Designing a nanobody against a GntR-type helix-turn-helix protein

The surface our nanobody covers runs along a helix bearing arginines, small hydrophobic residues and glutamates, then continues across a strand and its neighbouring loops. It belongs to an HTH gntR-type domain-containing protein from Actinomycetes.

Here is the target: MNFQPDAEIDHEGPVTPYQQLAGILRARIKRGDWQPNRAISSETQLVQQYGLARTTVRRAIAVLVEEGLVFTVPQRGTYVAPQPEGSDGE

And here is the starting nanobody: QVQLQESGGGLVQAGGSLRLSCAASGRTSSIKTVGWFRKAPGKEREFVAAIALRVGVTYYADSVKGRFAFSRDNAKNTVYLQMNSLKPEDTAVYYCVAVAVERDDDGYLRPYEYWGQGTQVTVSS

In silico complex, binder last:
Amino acid sequence: MNFQPDAEIDHEGPVTPYQQLAGILRARIKRGDWQPNRAISSETQLVQQYGLARTTVRRAIAVLVEEGLVFTVPQRGTYVAPQPEGSDGE
Amino acid sequence: QVQLQESGGGLVQAGGSLRLSCAASGRTSSIKTVGWFRKAPGKEREFVAAIALRVGVTYYADSVKGRFAFSRDNAKNTVYLQMNSLKPEDTAVYYCVAVAVERDDDGYLRPYEYWGQGTQVTVSS
Repeated sequence: MNFQPDAEIDHEGPVTPYQQLAGILRARIKRGDWQPNRAISSETQLVQQYGLARTTVRRAIAVLVEEGLVFTVPQRGTYVAPQPEGSDGE
Repeated sequence: QVQLQESGGGLVQAGGSLRLSCAASGRTSSIKTVGWFRKAPGKEREFVAAIALRVGVTYYADSVKGRFAFSRDNAKNTVYLQMNSLKPEDTAVYYCVAVAVERDDDGYLRPYEYWGQGTQVTVSS
């Protein structure tokens, strides 16, 4: 799914909010909003920013963890994994 | 479920080396990240190191960078933490942690974290 990094959650569309958040966060990571080895926004910050339930935020993060884009360190946060150098055009 | 068992701790003189092991059993294919934390008396539990298994990328706390290194044996579902140039400040109980992503009965992906029971590392001056 192609999301803009500054997109807002569309609660009325066919894509679930957690899938939208996963796509938005993926776009933000690709844009460089967080550098490799740095934490992304906390679950609490994401709940507040996007107006989503904590379980929804956790599901979005789980999608990104499954893809290997981020990793979660308990009690510290969710961190951007370094990606191999490649074509920026993907 | 995932179970983790640490081993390899012990007593060593400053400048020495130890290798910690974290063996995983159960639903090991769901594990995405393995890490190490340590807890010293009078201090909060602190991050030591982590490996993102799919990409093989490792992360270290600044205090251990250059001295500690991951390796792994995928056939045994085991990661290792080689600890070199040990200092008395490295004395702590070391805990292995795994972050898994599992699909529950309702079809949704959920994160889980699993912790080992810890292994004592004591570095004498």

Every structure and every verdict on binding here comes from computation, with nothing measured at the bench. We compare each mutant with the parent sequence, meaning the best design so far. Mutations are always in the binder, and residues are numbered straight along each chain, without an antibody numbering scheme.

1. We begin with K32->L, R54->T and R110->K, which together are predicted to impair binding. In the parent sequence, K32 of CDR1 lies against target V65 and forms a salt bridge with target E66, while R54 grazes target E67 and G68. The mutant cannot be placed reliably, so we can only infer a cause: leucine gives up the salt bridge, and lysine at 110 keeps a positive charge that previously sat near target R59.

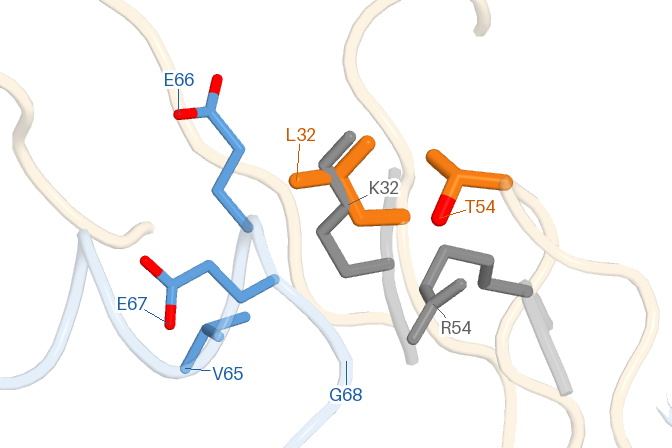
K32->L and R54->T beside target V65, E66, E67 and G68, with old side chains in gray, new ones in orange and target residues in blue. Only one of the repeated predictions is pictured each time, with dashes for its possible hydrogen bonds; the description keeps to bonds found in a majority of the models.

2. The mutant carrying V57->I, V101->P and Y108->F underperforms in silico. Beforehand, V57 rests on target P82, V101 on target V65, and Y108 on target Y18 and R59. Afterwards there is no dependable model of the complex. Proline restricts the backbone and might reshape CDR3, but we cannot separate its effect from the other two.

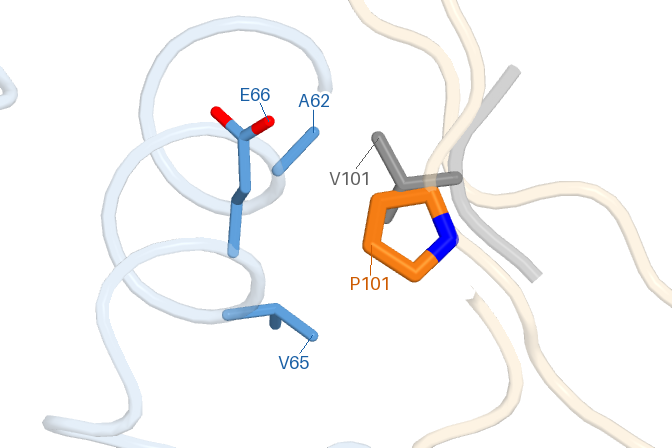
V101->P with target A62, V65 and E66.

3. Pairing V57->S with R110->N is predicted to improve binding. Serine keeps the contact with target P82. At 110, an arginine uncomfortably close to target R59 becomes a neutral amide that hydrogen-bonds to it. Binder D104 also gains a salt bridge to that arginine, and binder R54 and P111 settle against target G68 and R58, respectively. Relief of charge repulsion is a plausible explanation, though neither mutation is tested alone. Both enter the parent sequence.

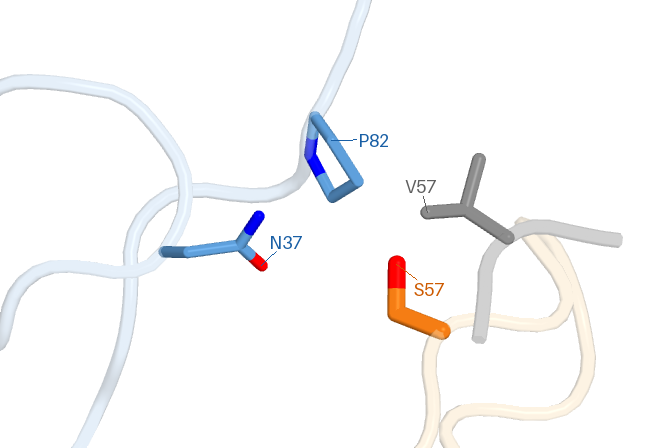
V57->S near target N37 and P82.

4. Next come V101->I and Y108->F, predicted to be neutral. Isoleucine touches target A62 and V65 just as valine does, and phenylalanine takes over tyrosine's contacts with target Y18 and R59. Apparently the extra carbon adds little and the hydroxyl is dispensable. We keep the parent sequence.

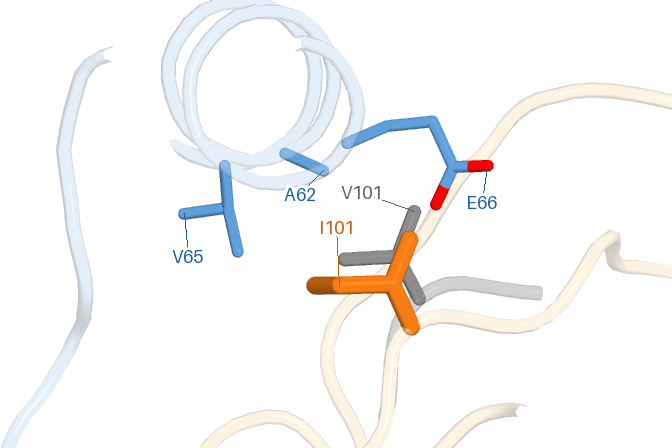
V101->I against target A62, V65 and E66.

5. With R54->N and V55->A in CDR2, predicted binding is essentially unchanged. R54 hydrogen-bonds to the backbone of target E67 and leans on target G68, whereas asparagine only brushes that glycine. Alanine likewise keeps little of valine's contact with target P82. These contacts seem to contribute little, and neither mutation is carried forward.

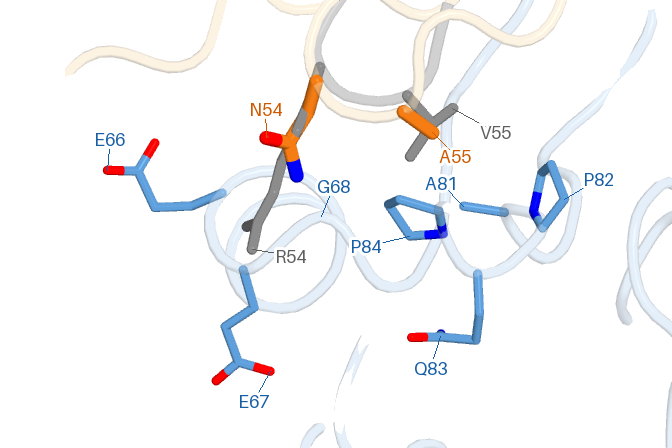
R54->N and V55->A, with target E67, G68 and P82 among the surrounding residues.

6. T33->K, D104->L and P111->A are predicted to destabilize the complex severely. In the parent sequence, T33 hydrogen-bonds to the backbone of target T72, D104 pairs with target R59, and P111 sits against target R58. No trustworthy arrangement emerges for the mutant. With contacts to both strand and helix at risk, we cannot single out one mutation.

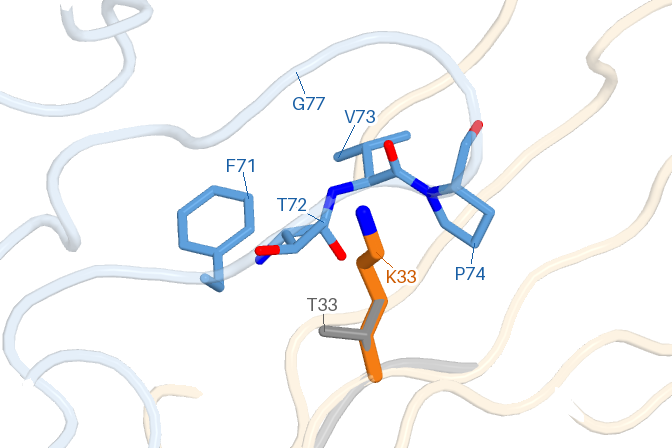
T33->K near target F71, T72 and V73, with the mutant laid onto the parent's pose.

7. The combination of S57->D and Y108->L performs on a par with the parent sequence in silico. Aspartate still meets target P82, and leucine still reaches target Y18 and R59, suggesting that position 108 does not need an aromatic ring. Binder L109 picks up a backbone hydrogen bond to target R59 without any net benefit. We leave both mutations behind.

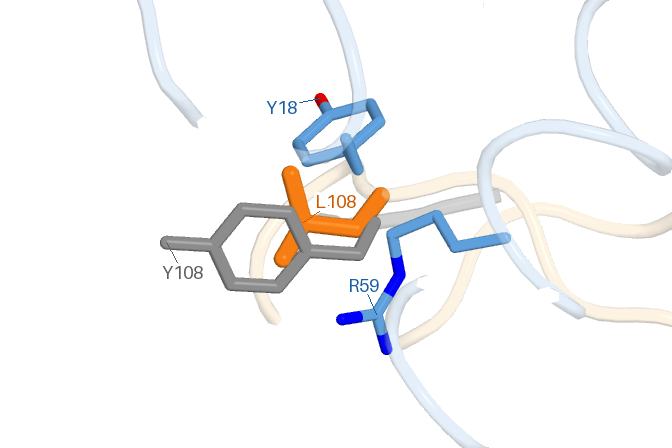
Y108->L beside target Y18 and R59.

8. Now take T33->V and V101->R, a pair predicted to be strongly deleterious. Valine resembles threonine in shape but lacks the hydroxyl for a side-chain hydrogen bond to the backbone of target T72. Arginine brings length and charge to where V101 fits against target A62 and V65. Either could be responsible, and the modelled complex is too uncertain to tell us.

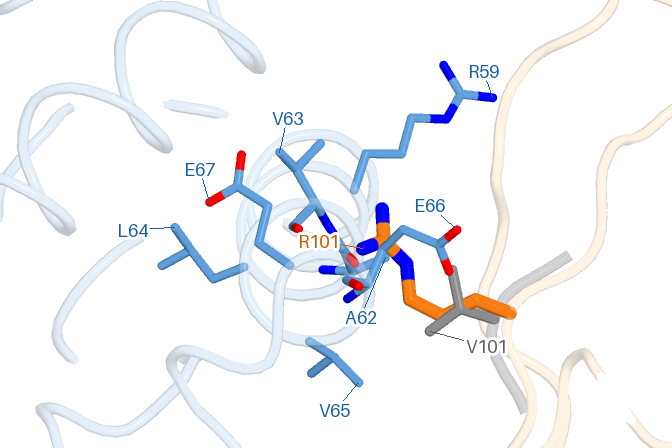
V101->R near target A62, V65 and E66, with the mutant superimposed on the parent's pose.

9. A50->S together with V101->I is predicted to impair binding. Isoleucine retains the contacts with target A62 and V65, but serine largely loses alanine's contact with target V73. Elsewhere, binder L109 leaves target V63, and binder N110 loses its hydrogen bond to target R59. Since V101->I is tolerated in mutant 4, suspicion falls on looser packing at position 50, or on the combination.

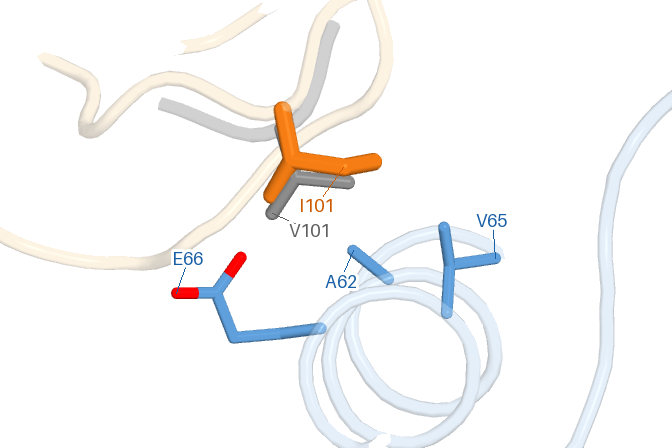
V101->I alongside target A62, V65 and E66.

10. The mutant with T33->K and R54->N underperforms by a wide margin in silico. Both original residues hydrogen-bond to the target's backbone, at T72 and E67 respectively, and the mutant has no convincing docked position. Recall that R54->N is tolerated in mutant 5. That points toward T33->K, perhaps because a long lysine cannot reproduce threonine's close approach to the strand.

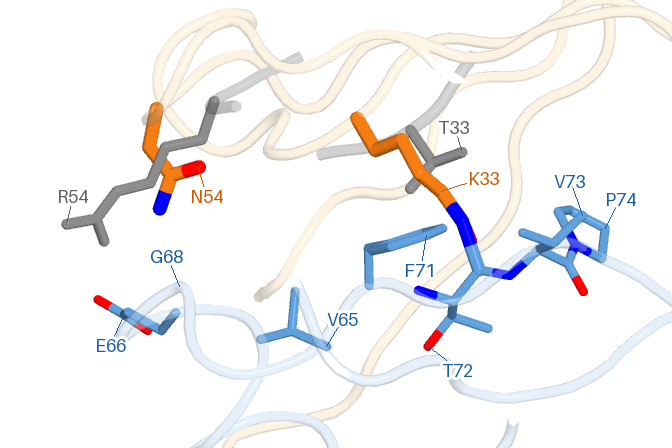
R54->N and T33->K with target G68, F71, T72 and their neighbours.

11. For T33->G, D104->F and P111->K, the prediction is a greatly destabilized complex. Glycine strips away the side chain facing target T72, phenylalanine cannot form a salt bridge with target R59, and lysine puts a positive charge where proline meets target R58. All three are reasonable suspects, but we have no reliable structure in which to check them.

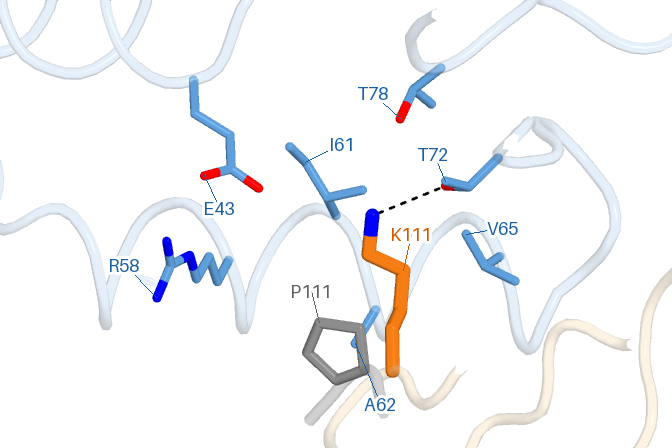
P111->K among target residues including R58, I61, A62 and V65.

12. Y108->A and N110->E are jointly predicted to be neutral. Alanine gives up tyrosine's contact with target R59 and only skims target Y18. Meanwhile, glutamate lies against target R59 and replaces asparagine's hydrogen bond with a salt bridge. A gain may be cancelling a loss, or both may be small. The parent sequence stands.

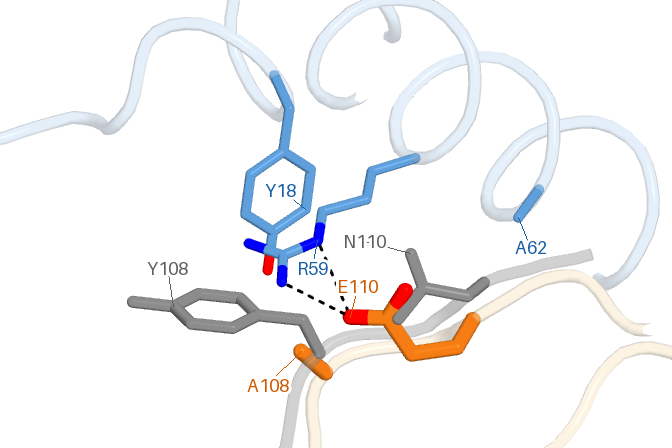
N110->E and Y108->A around target Y18, R59 and A62.

13. Introducing V101->E and Y108->D is predicted to impair binding severely. In the parent sequence, V101 covers target A62 and V65, and Y108 lies on target Y18 and R59. The mutant's placement is unresolved. We might infer that a carboxylate is poorly suited to a hydrophobic patch next to target E66, although the aspartate could contribute too.

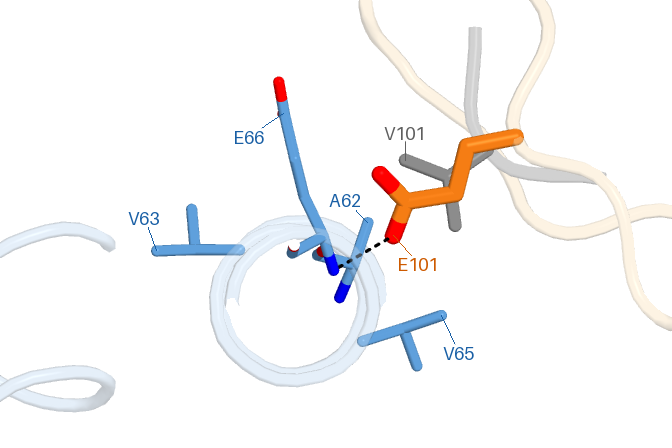
V101->E facing target A62, V63, V65 and E66.

14. A50->E with V55->Y makes no appreciable difference to predicted binding. Glutamate preserves the contact with target V73, so position 50 can evidently hold a polar residue. Tyrosine extends valine's contact with target P82 to target A81 and P84, and binder T33 gains a contact with target F71. Covering more surface brings no clear reward here, and we adopt neither mutation.

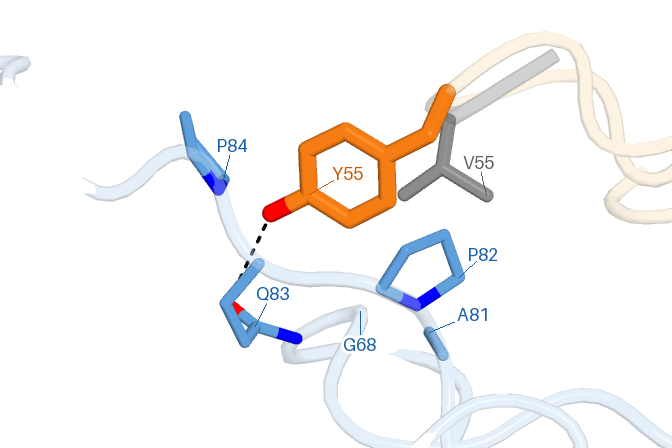
V55->Y along target A81, P82, Q83 and P84.

15. V34->M and P111->W are predicted to stabilize the complex. Position 34 makes no consistent contact with the target before or after. At 111, proline meets only target R58, while tryptophan also reaches target I61, A62 and T72, and a backbone hydrogen bond to R58 appears. Binder V101 shifts from target A62 toward E66, and binder N110 loses its hydrogen bond to target R59. Fuller packing between helix and strand probably helps, though methionine could act indirectly. Both mutations join the parent sequence.

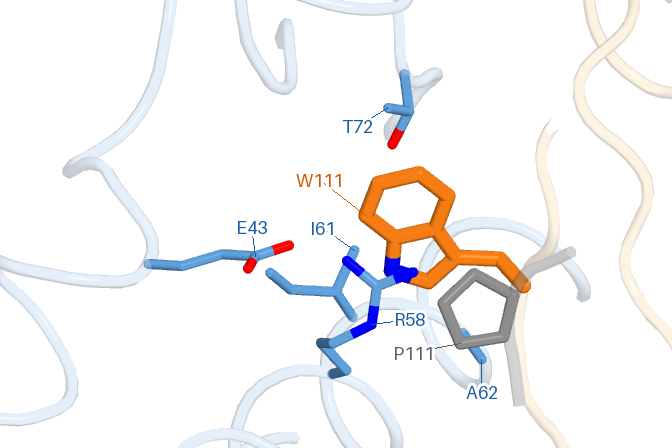
P111->W with target E43, R58, I61, A62 and T72.

16. Against this new parent sequence, V101->R, Y108->P and L109->M underperform badly in silico. The original residues line the target: V101 at its V65 and E66, Y108 at its Y18 and R59, and L109 at its V63 and E66. We get no credible model of the mutant complex. Arginine at 101 again accompanies a large drop, but proline might also distort the loop.

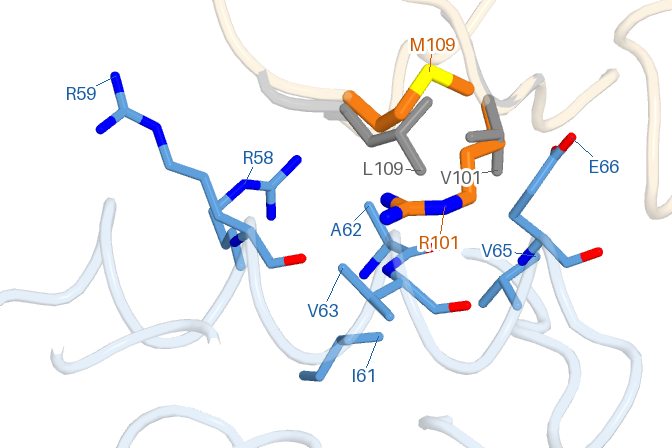
V101->R and L109->M near target V63, V65 and E66, with the mutant overlaid on the parent's pose.

17. D104->E and N110->Q each add a single methylene, and together they are predicted to be highly deleterious. Glutamate loses aspartate's salt bridge to target R59 and finds no lasting partner. Glutamine hydrogen-bonds to target R58, which asparagine only grazes. Farther away, binder T33 loses its bond to the backbone of target T72, and binder F37 slides from target P74 and Q75 to V73. This suggests that the whole binder shifts, and that its new contacts do not compensate.

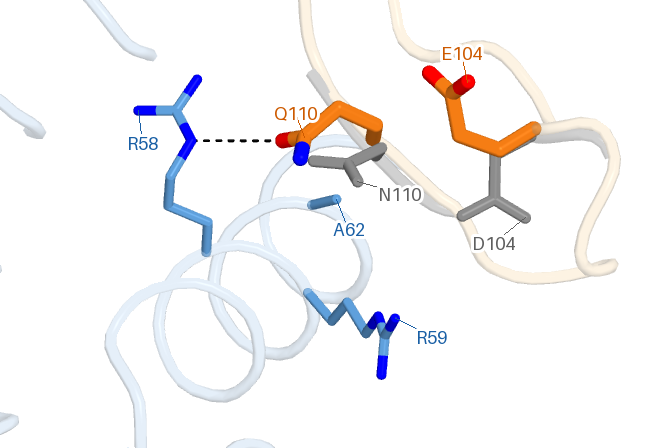
N110->Q and D104->E beside target R58, R59 and A62.

18. The mutant bearing S57->T, N110->Q and W111->L outperforms the parent sequence in silico. Position 57 stays in glancing contact with target N37 and P82, and glutamine only brushes target R58, R59 and A62. Leucine gives up tryptophan's backbone hydrogen bond and its contact with target T72, but holds target R58, I61 and A62 and adds V65. It may fit the helix more neatly, though it is not tested alone. We carry all three forward, and glutamine's presence here makes D104->E the likelier culprit in mutant 17.

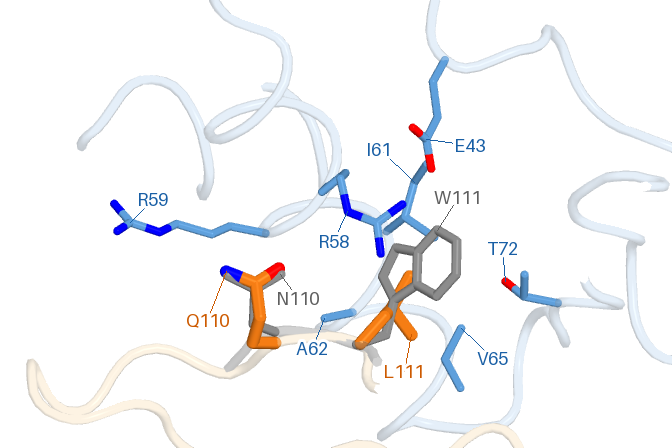
W111->L and N110->Q amid target R58, R59, I61, A62 and V65.

19. S30->G and T57->S are predicted to be neutral, so the parent sequence stays. Position 30 has no persistent target contact in either form, and serine at 57 just skims target P82. Notice that binder L111 loses contact with target R58 and binder D104 loses its salt bridge to target R59. The contacts do not explain why this costs so little, and they caution us against calling that bridge essential.

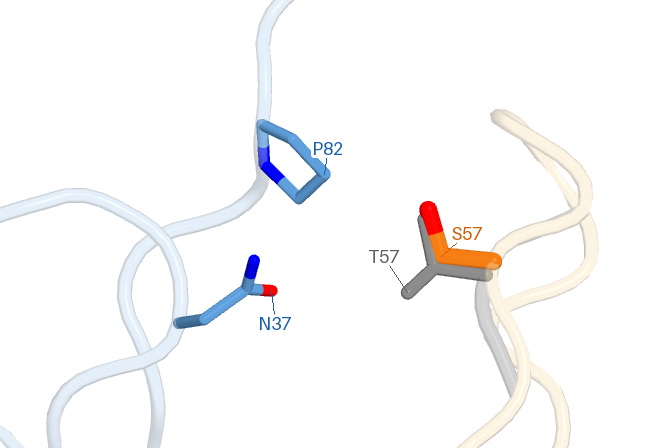
T57->S next to target N37 and P82.

Our best design is therefore mutant 18, which differs from the start by V34->M, V57->T, R110->Q and P111->L. It far outperforms the starting nanobody in silico, although its interface is predicted with only moderate confidence.

Its sequence is: QVQLQESGGGLVQAGGSLRLSCAASGRTSSIKTMGWFRKAPGKEREFVAAIALRVGTTYYADSVKGRFAFSRDNAKNTVYLQMNSLKPEDTAVYYCVAVAVERDDDGYLQLYEYWGQGTQVTVSS

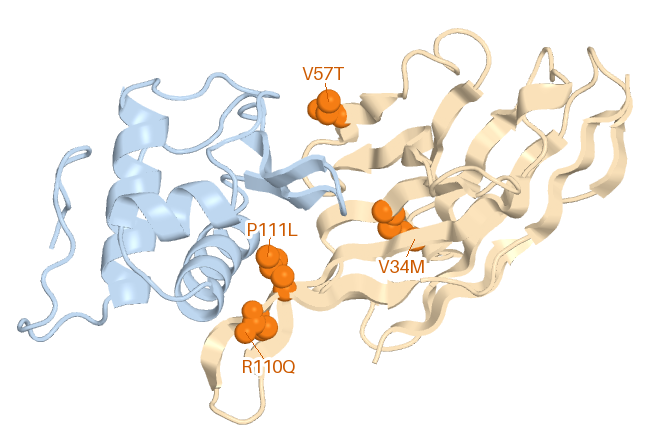
The whole final complex, with the target in pale blue, the binder in pale orange and the side chains that differ from the start as orange spheres.

So what does this target want from a binder? Along the helix, the predictions favor hydrophobic side chains from CDR3: leucine at 111 against target R58, I61, A62 and V65, and a compact aliphatic residue such as valine at 101. Near target R59, they favor aspartate at 104 and a neutral amide at 110, where glutamate is also tolerated. On the strand, they favor threonine at 33, hydrogen-bonded to the backbone of target T72. Binder K32 and L109 also meet the helix, and binder F37, F47 and Y59 lie over the strand region, though we learn little about alternatives there. Binder positions 54, 55 and 57 are more forgiving, and 108 accepts phenylalanine, leucine or alanine.

Because the mutations always come in groups, these preferences remain inferences. With that caution, the predictions argue against replacing binder T33 or D104, putting a charge or proline at 101, or presenting a positive charge at 110 or 111 to the target's arginines.